Changing a nanobody against a bacterial PAS domain-containing protein

The target was a PAS domain-containing protein from Gammaproteobacteria, possibly just one domain of it, and the starting design was a 120-residue nanobody. Every structure and every change in binding described here came from a computational model's assessment of predicted interfaces, with nothing measured.

Target sequence: MSNTTQKHFIVEQFPLPTWVSDEKGLILFCNTECTKYWRDTSPPLFQQWLDFVYPADLEEVKNKWLDAIRLRSRIEFKCRLLHKTHYYRWCKISIQLSKYHESSQENEWFISFLDIDQDIQ

Starting nanobody: QVQLVESGGGLVQPGGSLRLSCAASGFTFSLFGASWVRQAPGEGFEWVSSISVLGLTYDGDSAKGRFTTSRDDAKNTLYLQMSNLQPEDTGVYYCATPGVVEDYRAEISWGQGTQVTVSS

The two are predicted to dock like this:
């Protein structure tokens, strides 16, 4: 029985695309909804979730992420994320510290996103 | 125009070292992650390593402990420092990045590659 499967069972049940990330932004796990939104069919170019952020949004999103990490706070905001169609789309991002991994390991962060591009257009 | 130019390849003996460079031009390199990918003769592409917009690296199994990826955004350059090279590291090494954004679309750009040959 895999410890990885047990650790991420709850995130797998989330109804929204969700990355699990370490404090450096490295993507540790991508639930089924997230893989439907993005699917790797070529050499991986994206390894942290900030790599998906539209260039013009990157400075603001990076600062919000780093502040959330420092303050251990939950945040929500809008930014453009790269979609599997290779277009950037507006998303509402929710980031929160995971309480599922309270052991001596590094904290994990849930990063959920909702595509809102139609609502903004 | 977006260009990626790899260099630094060559012939080296087993156990040797090489430093590869990828010079980027025509876009703001610092806004994108970048990757090293290689292709051995008669094989498909193998991911070697990547570096994020924050400078964090992630290595493929073949690169762990032997290769170091870095970036110098002021020089628009990606580096791959390779050590303890073995014959199975022989191949063409490419850098890749989504360095073009037009109409909210990212296009992945590839260089032409630089040959690395490890043999006695």
């Amino acid at each position: 029985m895999s410890n990885t499967t047990q650790k991420h069972f709850i995130v797998e049940q989330f109804p929204l695309p969700t990355w699990v990330s370490d404090e450096k932004g490295l993507i540790l796990f991508c639930n089924t909804e997230c893989t439907k939104y993005w699917r790797d069919t070529s050499p991986p170019l994206f390894q942290q979730w900030l790599d998906f952020v539209y260039p013009a949004d990157l400075e603001e999103v990076k600062n919000k992420w780093l502040d959330a990490i420092r303050l251990r706070s939950r945040i929500e905001f809008k930014c453009r994320l790269l979609h599997k169609t290779h277009y950037y789309r507006w998303c509402k991002i929710s980031i929160q510290l995971s309480k599922y991994h309270e052991s001596s390991q590094e904290n994990e962060w849930f990063i959920s996103f909702l595509d809102i591009d139609q609502d903004i257009q | 125009q977006v260009q990626l130019v790899e260099s630094g390849g060559g012939l080296v003996q087993p156990g040797g070292s090489l430093r590869l460079s990828c010079a980027a031009s025509g876009f703001t390199f610092s806004l994108f992650g970048a990757s090293w990918v290689r292709q051995a003769p008669g094989e498909g592409f193998e991911w070697v390593s990547s570096i994020s917009v924050l400078g964090l690296t992630y290595d493929g199994d073949s690169a762990k402990g032997r290769f170091t990826t870095s970036r110098d955004d002021a020089k628009n350059t990606l580096y791959l420092q390779m050590s303890n090279l073995q014959p199975e590291d022989t191949g063409v090494y490419y850098c890749a990045t989504p360095g073009v954004v037009e109409d909210y679309r990212a296009e992945i750009s590839w260089g032409q590659g630089t040959q690395v040959t490890v043999s006695s």

Residues are numbered sequentially along each chain, without an antibody numbering scheme. The nanobody sat against the target using all three binding loops and part of its framework. CDR1 touched target Pro55, while CDR2 reached the helical residues Leu50, Asp51, Leu58 and Lys62 and the loop residues Lys24, Leu26, Gln47 and Gln48. CDR3 stretched from target Leu45 and Phe46 to the strand residues His86 and Tyr88, pairing with both through backbone hydrogen bonds. Framework Val37, Phe45, Trp47 and Trp110 covered the target loop around Pro43. All changes below were made in the nanobody, each round building on the current lead.

Round 1. Phe32Tyr added a hydroxyl to a CDR1 ring that rested on target Pro55. The change was predicted to weaken binding. The model could not place the variant reliably, so its contacts were unknown, but a polar group may have been awkward beside the nonpolar proline ring.

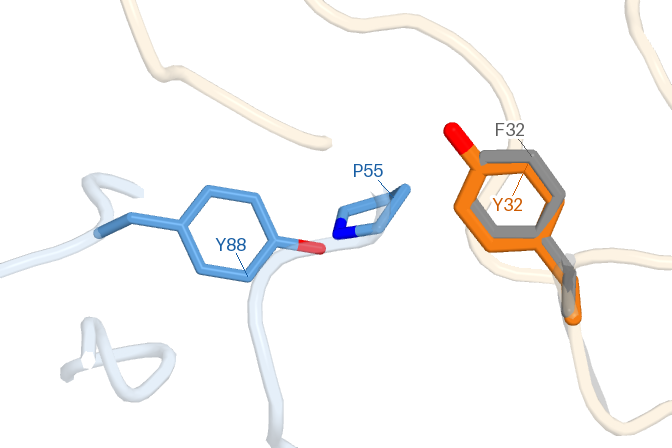
Phe32Tyr near target Pro55 and Tyr88, with the old side chain gray, the new one orange and target residues blue. Throughout, dashed lines are the polar contacts of just the one model drawn; the text counts only contacts that most of the models share.

Round 2. Tyr58Glu + Ala106Leu + Ile108Tyr altered three contacts. Tyr58 lay against target Leu26 and Gln47, Ala106 touched target Tyr88 and paired with the His86 backbone, and Ile108 met target Leu45. The variant underperformed badly in silico and had no dependable pose. Lost aromatic surface in CDR2 and crowding in CDR3 were both plausible causes.

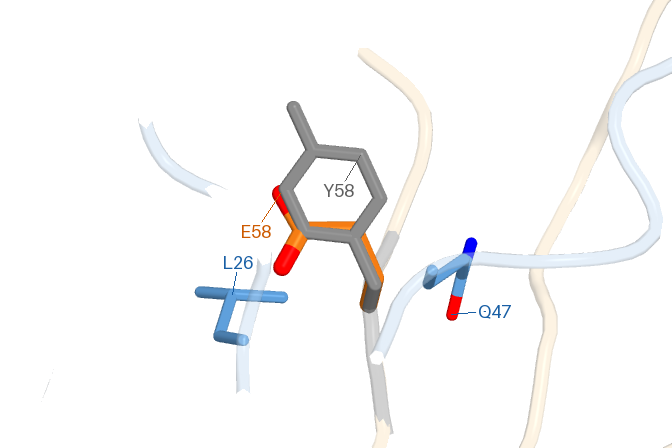
Tyr58Glu near target Leu26 and Gln47, with the variant laid onto the earlier design's pose.

Round 3. Phe32Leu replaced the ring on target Pro55 with a smaller, branched hydrocarbon. By the model, this design was less likely to bind. Its placement was uncertain; perhaps leucine filled the space less well among the neighbors it had in the starting design.

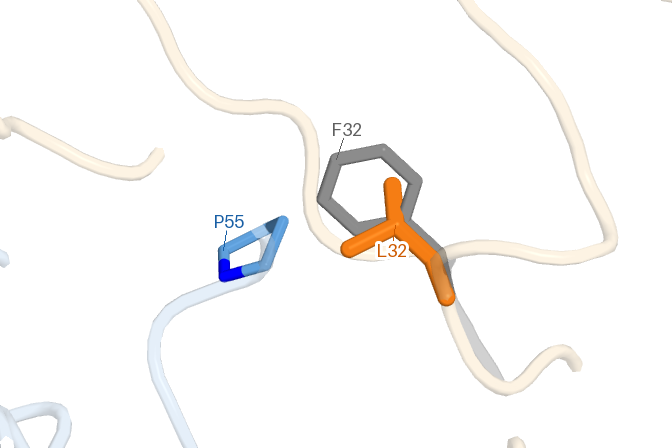
Phe32Leu beside target Pro55.

Round 4. Ser50Ala + Ser52Thr + Asp103Arg changed two CDR2 serines and reversed a CDR3 charge. Ser52 hydrogen-bonded to target Gln48, whereas Ser50 and Asp103 only grazed target Gln47 and Tyr87, respectively. The combination was computed to be unfavorable. No reliable complex emerged, and the three effects could not be separated.

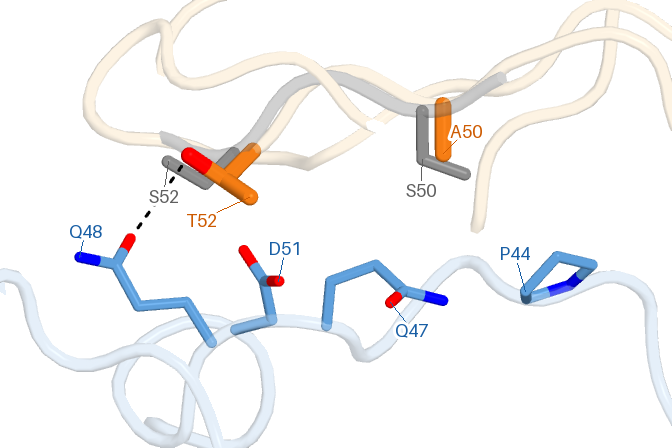
Ser52Thr and Ser50Ala near target Pro44, Gln47, Gln48 and Asp51.

Round 5. Ser35Ile + Leu54Asp + Tyr58Ser enlarged a serine that brushed target Leu45 and replaced two bulky CDR2 residues. Leu54 had leaned on target Leu50 and Lys62, and Tyr58 on target Leu26 and Gln47. Binding was predicted to be severely impaired, and the pose was unresolved. Stripping so much nonpolar surface from CDR2 may have contributed.

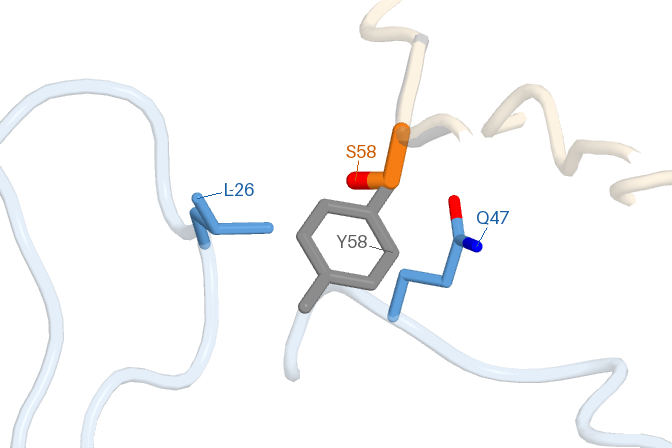
Tyr58Ser near target Leu26 and Gln47, with the variant laid onto the earlier design's pose.

Round 6. Gly33Arg + Val101Thr + Tyr104Leu involved CDR1 and CDR3. Gly33 just reached target Asp51, Val101 nestled among target Tyr54, Pro55 and Tyr88, and Tyr104 met target Tyr54 and Arg80 while pairing with the Tyr88 backbone. The model rated the variant far less likely to bind and could not settle its position. Arginine may have been too large for a space that had held glycine, though it was not tested alone.

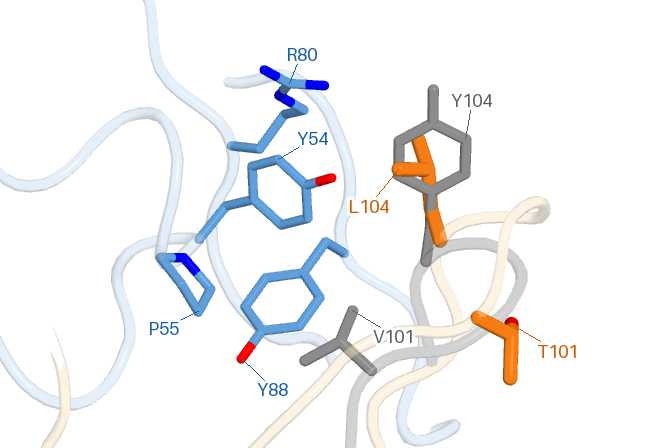
Tyr104Leu and Val101Thr near target Tyr54, Pro55, Arg80 and Tyr88.

Round 7. Ser52Ala + Leu56Ile removed the hydroxyl bonded to target Gln48 and reshaped the side chain lying against target Lys24. The pair was computed to be strongly unfavorable. With no trustworthy pose, the contacts could not explain why such modest changes cost so much.

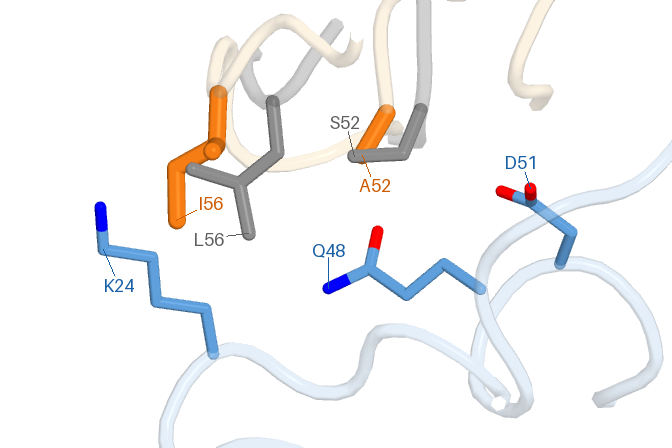
Ser52Ala and Leu56Ile near target Lys24, Gln48 and Asp51.

Round 8. Ser52His + Arg105Ser put a ring in place of the serine at target Gln48 and shortened an arginine lying along target His86 and Tyr87. This variant fell far short of the current lead in silico and could not be placed with confidence. Histidine may have crowded CDR2, or serine may have left the target strand too bare.

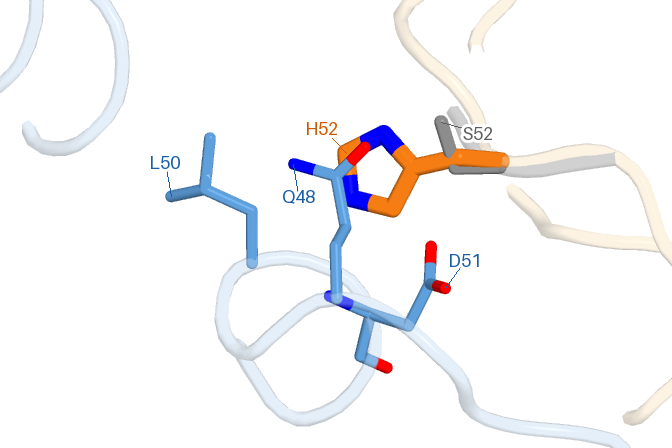
Ser52His near target Gln48, Leu50 and Asp51, with the variant laid onto the earlier design's pose.

Round 9. Leu56Asp + Asp103Pro replaced the leucine against target Lys24 and the aspartate that skimmed target Tyr87. The pair was predicted to improve binding and was carried forward as the current lead. Asp56 only brushed Lys24, and Pro103 made no consistent target contact. Elsewhere, nanobody Ser50 gained a hydrogen bond to the target Leu45 backbone, Ser52 lost its bond to target Gln48, and Trp47 and Trp110 shifted to target Pro43 and Leu45, respectively. An acid near lysine or a proline stiffening CDR3 might have helped, but direct contacts did not account for the gain.

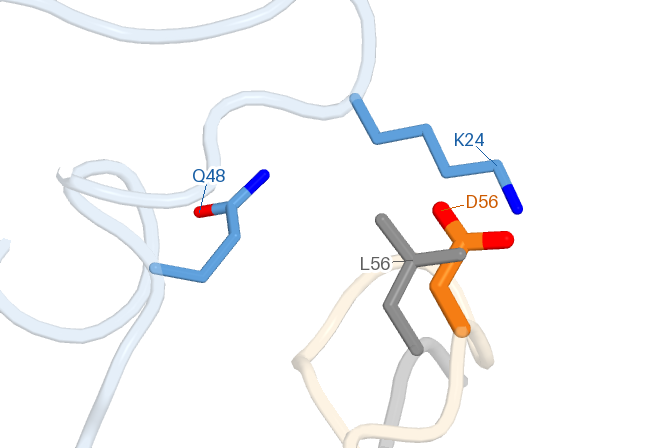
Leu56Asp near target Lys24 and Gln48.

Round 10. Gly33Arg + Pro98Lys introduced two long, positive side chains. Gly33 lightly touched target Phe46 and Asp51, and Pro98 sat on that same Phe46. A large weakening of binding was predicted, and no convincing pose was found. Burying charges beside an aromatic patch would probably have been costly, even with an aspartate nearby.

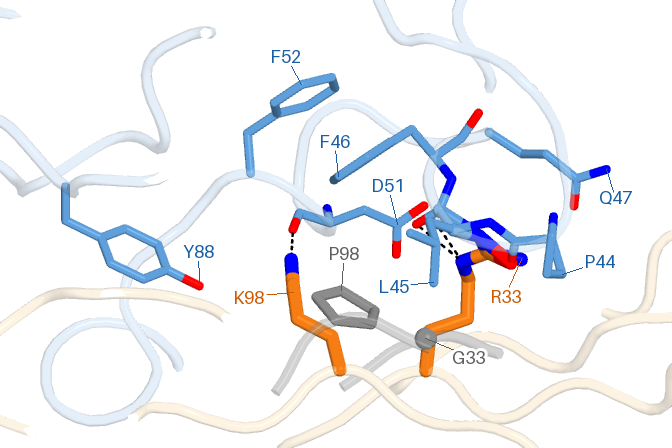
Gly33Arg and Pro98Lys near the target stretch from Pro44 to Phe52 and target Tyr88.

Round 11. Leu31Phe + Ala34Thr + Ala106Tyr enlarged three residues. Leu31 touched target Pro55, Ala34 grazed target Phe46, and Ala106 fitted against target Leu82 and Tyr88 while bonding to the His86 backbone. The set was computed to be highly unfavorable, with an uncertain pose. As in round 2, a bulky residue at 106 may have pushed the paired backbones apart.

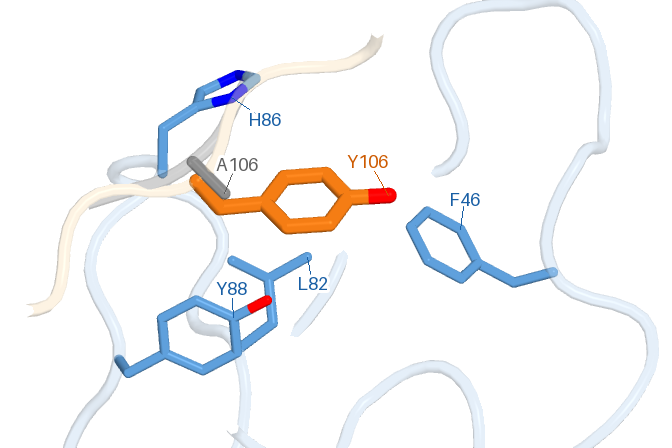
Ala106Tyr near target Phe46, Leu82, His86 and Tyr88.

Round 12. Gly33Arg + Tyr104Gly added bulk beside target Phe46 and Asp51 and removed the ring that lay on target Tyr54 and Arg80. The variant underperformed by a wide margin in silico and lacked a reliable pose. Arg33 was again a suspect, and glycine at 104 may also have loosened the backbone pairing with target Tyr88.

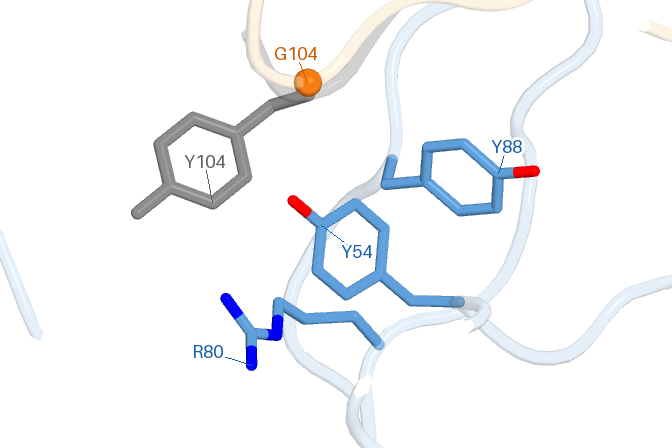
Tyr104Gly near target Tyr54, Arg80 and Tyr88.

Round 13. Leu54Asn + Thr97Ile + Val100Thr changed the leucine on target Leu50 and Lys62, a threonine at the edge of target Phe46, and a valine on target Pro55. By the model, binding became much less likely. The pose was unresolved, but making two hydrophobic contacts polar offered a reasonable explanation.

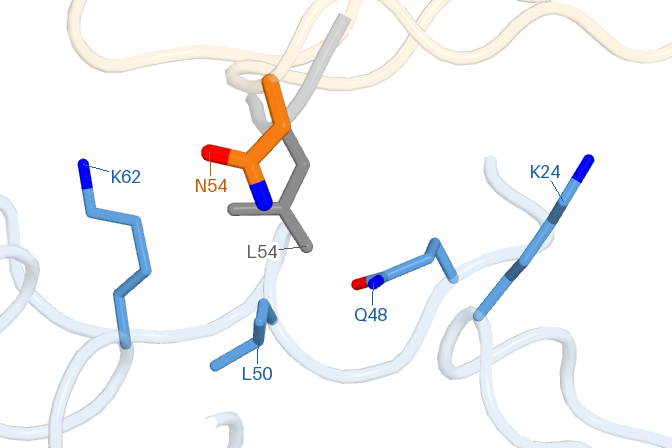
Leu54Asn near target Lys24, Gln48, Leu50 and Lys62, with the variant laid onto the earlier design's pose.

Round 14. Gly33Gln + Leu54Phe enlarged the glycine near target Phe46 and Asp51 and the leucine on target Leu50 and Lys62. The pair was predicted to impair binding greatly. Gln33 pressed on Asp51, while Phe54 left Leu50 for target Leu58 and Glu59, still touching Lys62. Nanobody Asp56 gained a salt bridge to target Lys62 and Tyr58 a hydrogen bond to target Gln48. However, Leu31 lost target Pro55, Trp47 lost target Pro43, and Ser35 lost a hydrogen bond to the target Leu45 backbone. The extra bulk seemed to have displaced the nanobody, at a cost the new polar bonds did not repay.

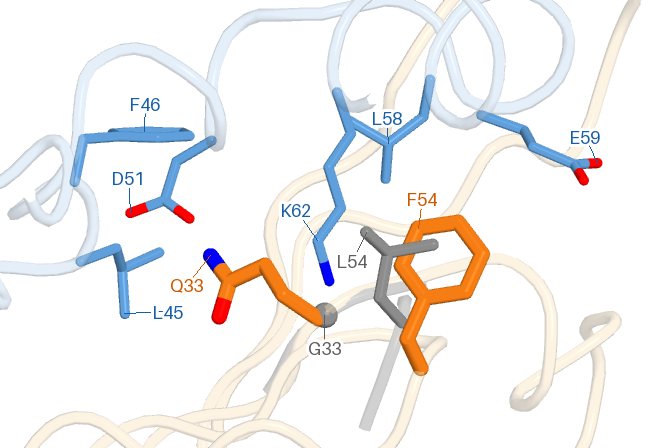
Leu54Phe and Gly33Gln near target Phe46, Asp51, Leu58, Glu59 and Lys62, with the old binder laid onto the new pose.

Round 15. Thr97Arg + Tyr104Val replaced the threonine grazing target Phe46 and the tyrosine on target Tyr54 and Arg80. The computed effect was very unfavorable, and the complex could not be modelled reliably. Arginine may have fitted poorly at the base of CDR3, or valine may have been too short to reach Tyr54.

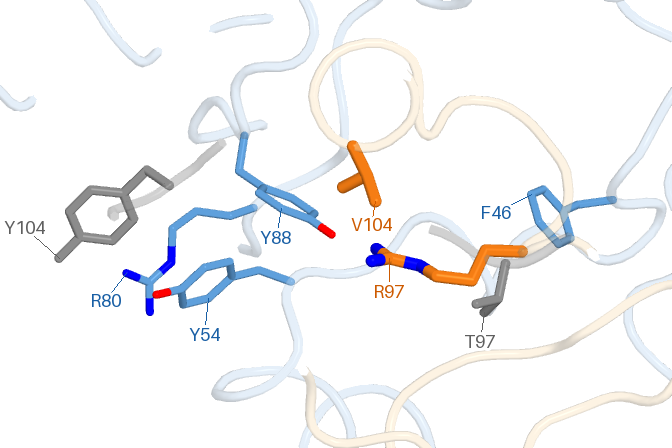
Tyr104Val and Thr97Arg near target Phe46, Tyr54, Arg80 and Tyr88, with the variant laid onto the earlier design's pose.

Round 16. Gly33Ala added one methyl group where glycine had only skirted target Phe46 and Asp51. It was predicted to strengthen binding, and the variant became the current lead. Ala33 sat against Asp51, nanobody Ser52 and Asp56 both hydrogen-bonded to target Gln48, and Trp47 regained target Pro44. Ser50 and Trp110 gave up their contacts with target Leu45. The methyl probably filled a small gap that could not comfortably take glutamine or arginine.

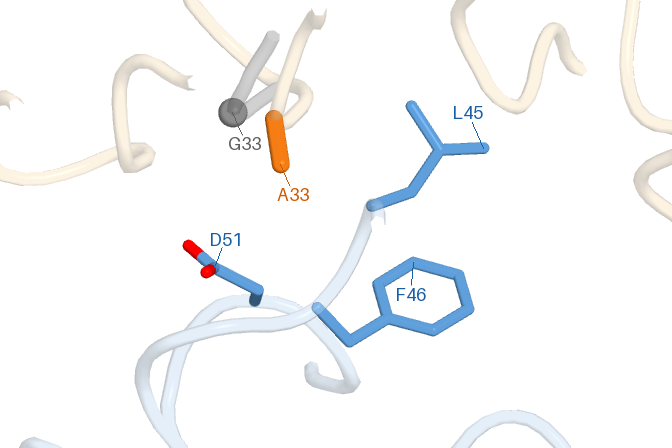
Gly33Ala near target Leu45, Phe46 and Asp51.

Round 17. Ala33Ser added a hydroxyl to the methyl resting on target Asp51. The variant markedly underperformed the current lead in silico. Ser33 hydrogen-bonded to Asp51, but nanobody Val53 lost both its backbone bond and its packing with that residue, and Asp56 lost its bond to target Gln48. Serine apparently competed with CDR2 for the aspartate, and new contacts with target Lys24, Leu45 and Pro55 did not compensate.

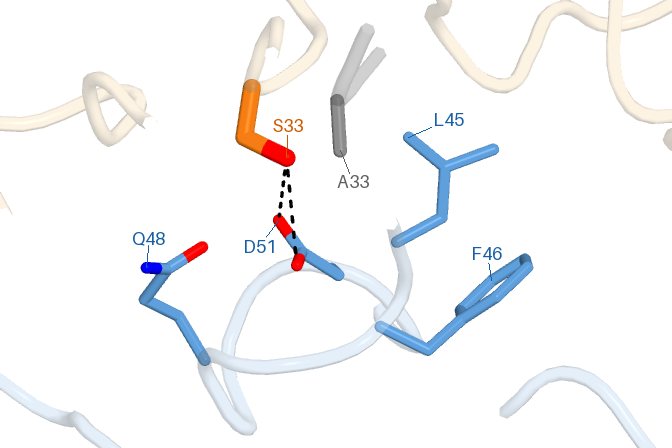
Ala33Ser near target Leu45, Phe46, Gln48 and Asp51.

Round 18. Phe32Leu + Pro98Ile + Tyr104Leu placed aliphatic side chains where the old residues had touched target Pro55, Phe46, and Tyr54 with Arg80, respectively. The combination outperformed the current lead in silico and was kept. Leu32 stayed on Pro55, and Ile98 reached target Phe52 as well as Phe46. Leu104 let go of Arg80 but lay against target Tyr54 and Tyr88, keeping the Tyr88 backbone pairing and adding a backbone hydrogen bond to Tyr54. Nanobody Val100 and Ala106 gained contacts, while Leu31, Val37 and Trp47 each lost one. A closer fit to the aromatic patch was a plausible reason, though no single change could be credited. Phe32Leu had been unfavorable alone in round 3, so its effect may have depended on its neighbors.

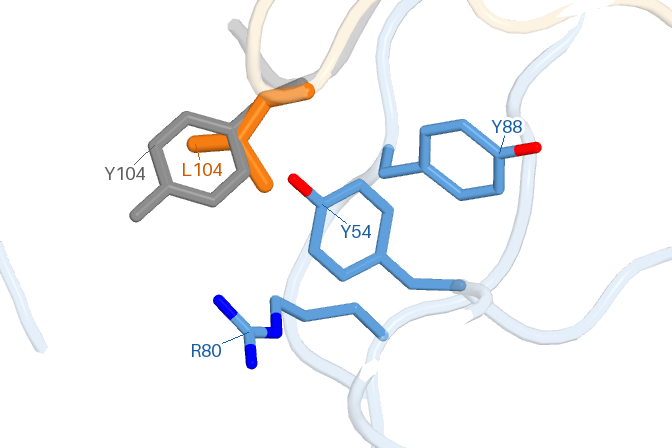
Tyr104Leu near target Tyr54, Arg80 and Tyr88.

That design was the best overall, carrying Phe32Leu + Gly33Ala + Leu56Asp + Pro98Ile + Asp103Pro + Tyr104Leu. It had a confidently modelled interface and was predicted to bind far better than the start.

Final nanobody: QVQLVESGGGLVQPGGSLRLSCAASGFTFSLLAASWVRQAPGEGFEWVSSISVLGDTYDGDSAKGRFTTSRDDAKNTLYLQMSNLQPEDTGVYYCATIGVVEPLRAEISWGQGTQVTVSS

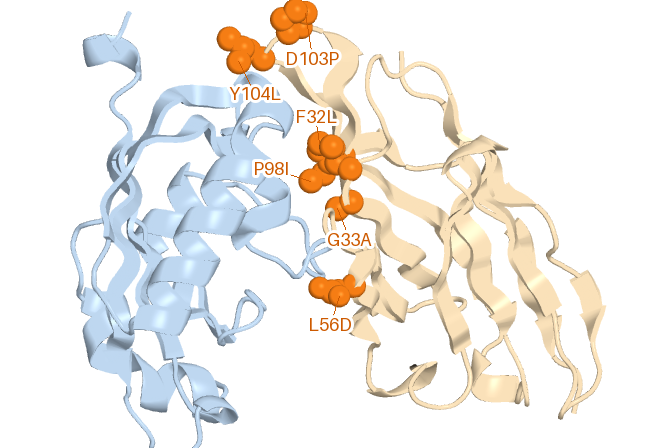
The final complex, with the target pale blue, the binder pale orange and the side chains that differ from the start as orange spheres.

For this target, the predictions favored close nonpolar packing supported by backbone hydrogen bonds. In the final model, nanobody Leu32, Ile98, Val100 and Leu104 covered target Phe46, Phe52, Tyr54, Pro55 and Tyr88. Leu104 and a small Ala106 paired with the target strand at Tyr88 and His86, with Arg105 alongside target Tyr87. In CDR2, hydrophobic Val53 and Leu54 met target Leu50, the Val53 backbone bonded to target Asp51, and aromatic Tyr58 spanned target Leu26, Gln47 and Gln48. Nanobody Ser35 and Ser50 offered small hydroxyl groups to the target Leu45 backbone, while framework aromatics covered target Pro43 and Leu45.

The clearest preference was for alanine at nanobody position 33, over both glycine and serine. The predictions also argued against tyrosine at 32 and, less firmly because these changes came in groups, against long side chains at 33, lysine at 98, bulk at 106, very short residues at 104, and replacing Ser52, Leu54 or Tyr58. They did not favor a new hydrogen bond or salt bridge when it came at the expense of the existing fit.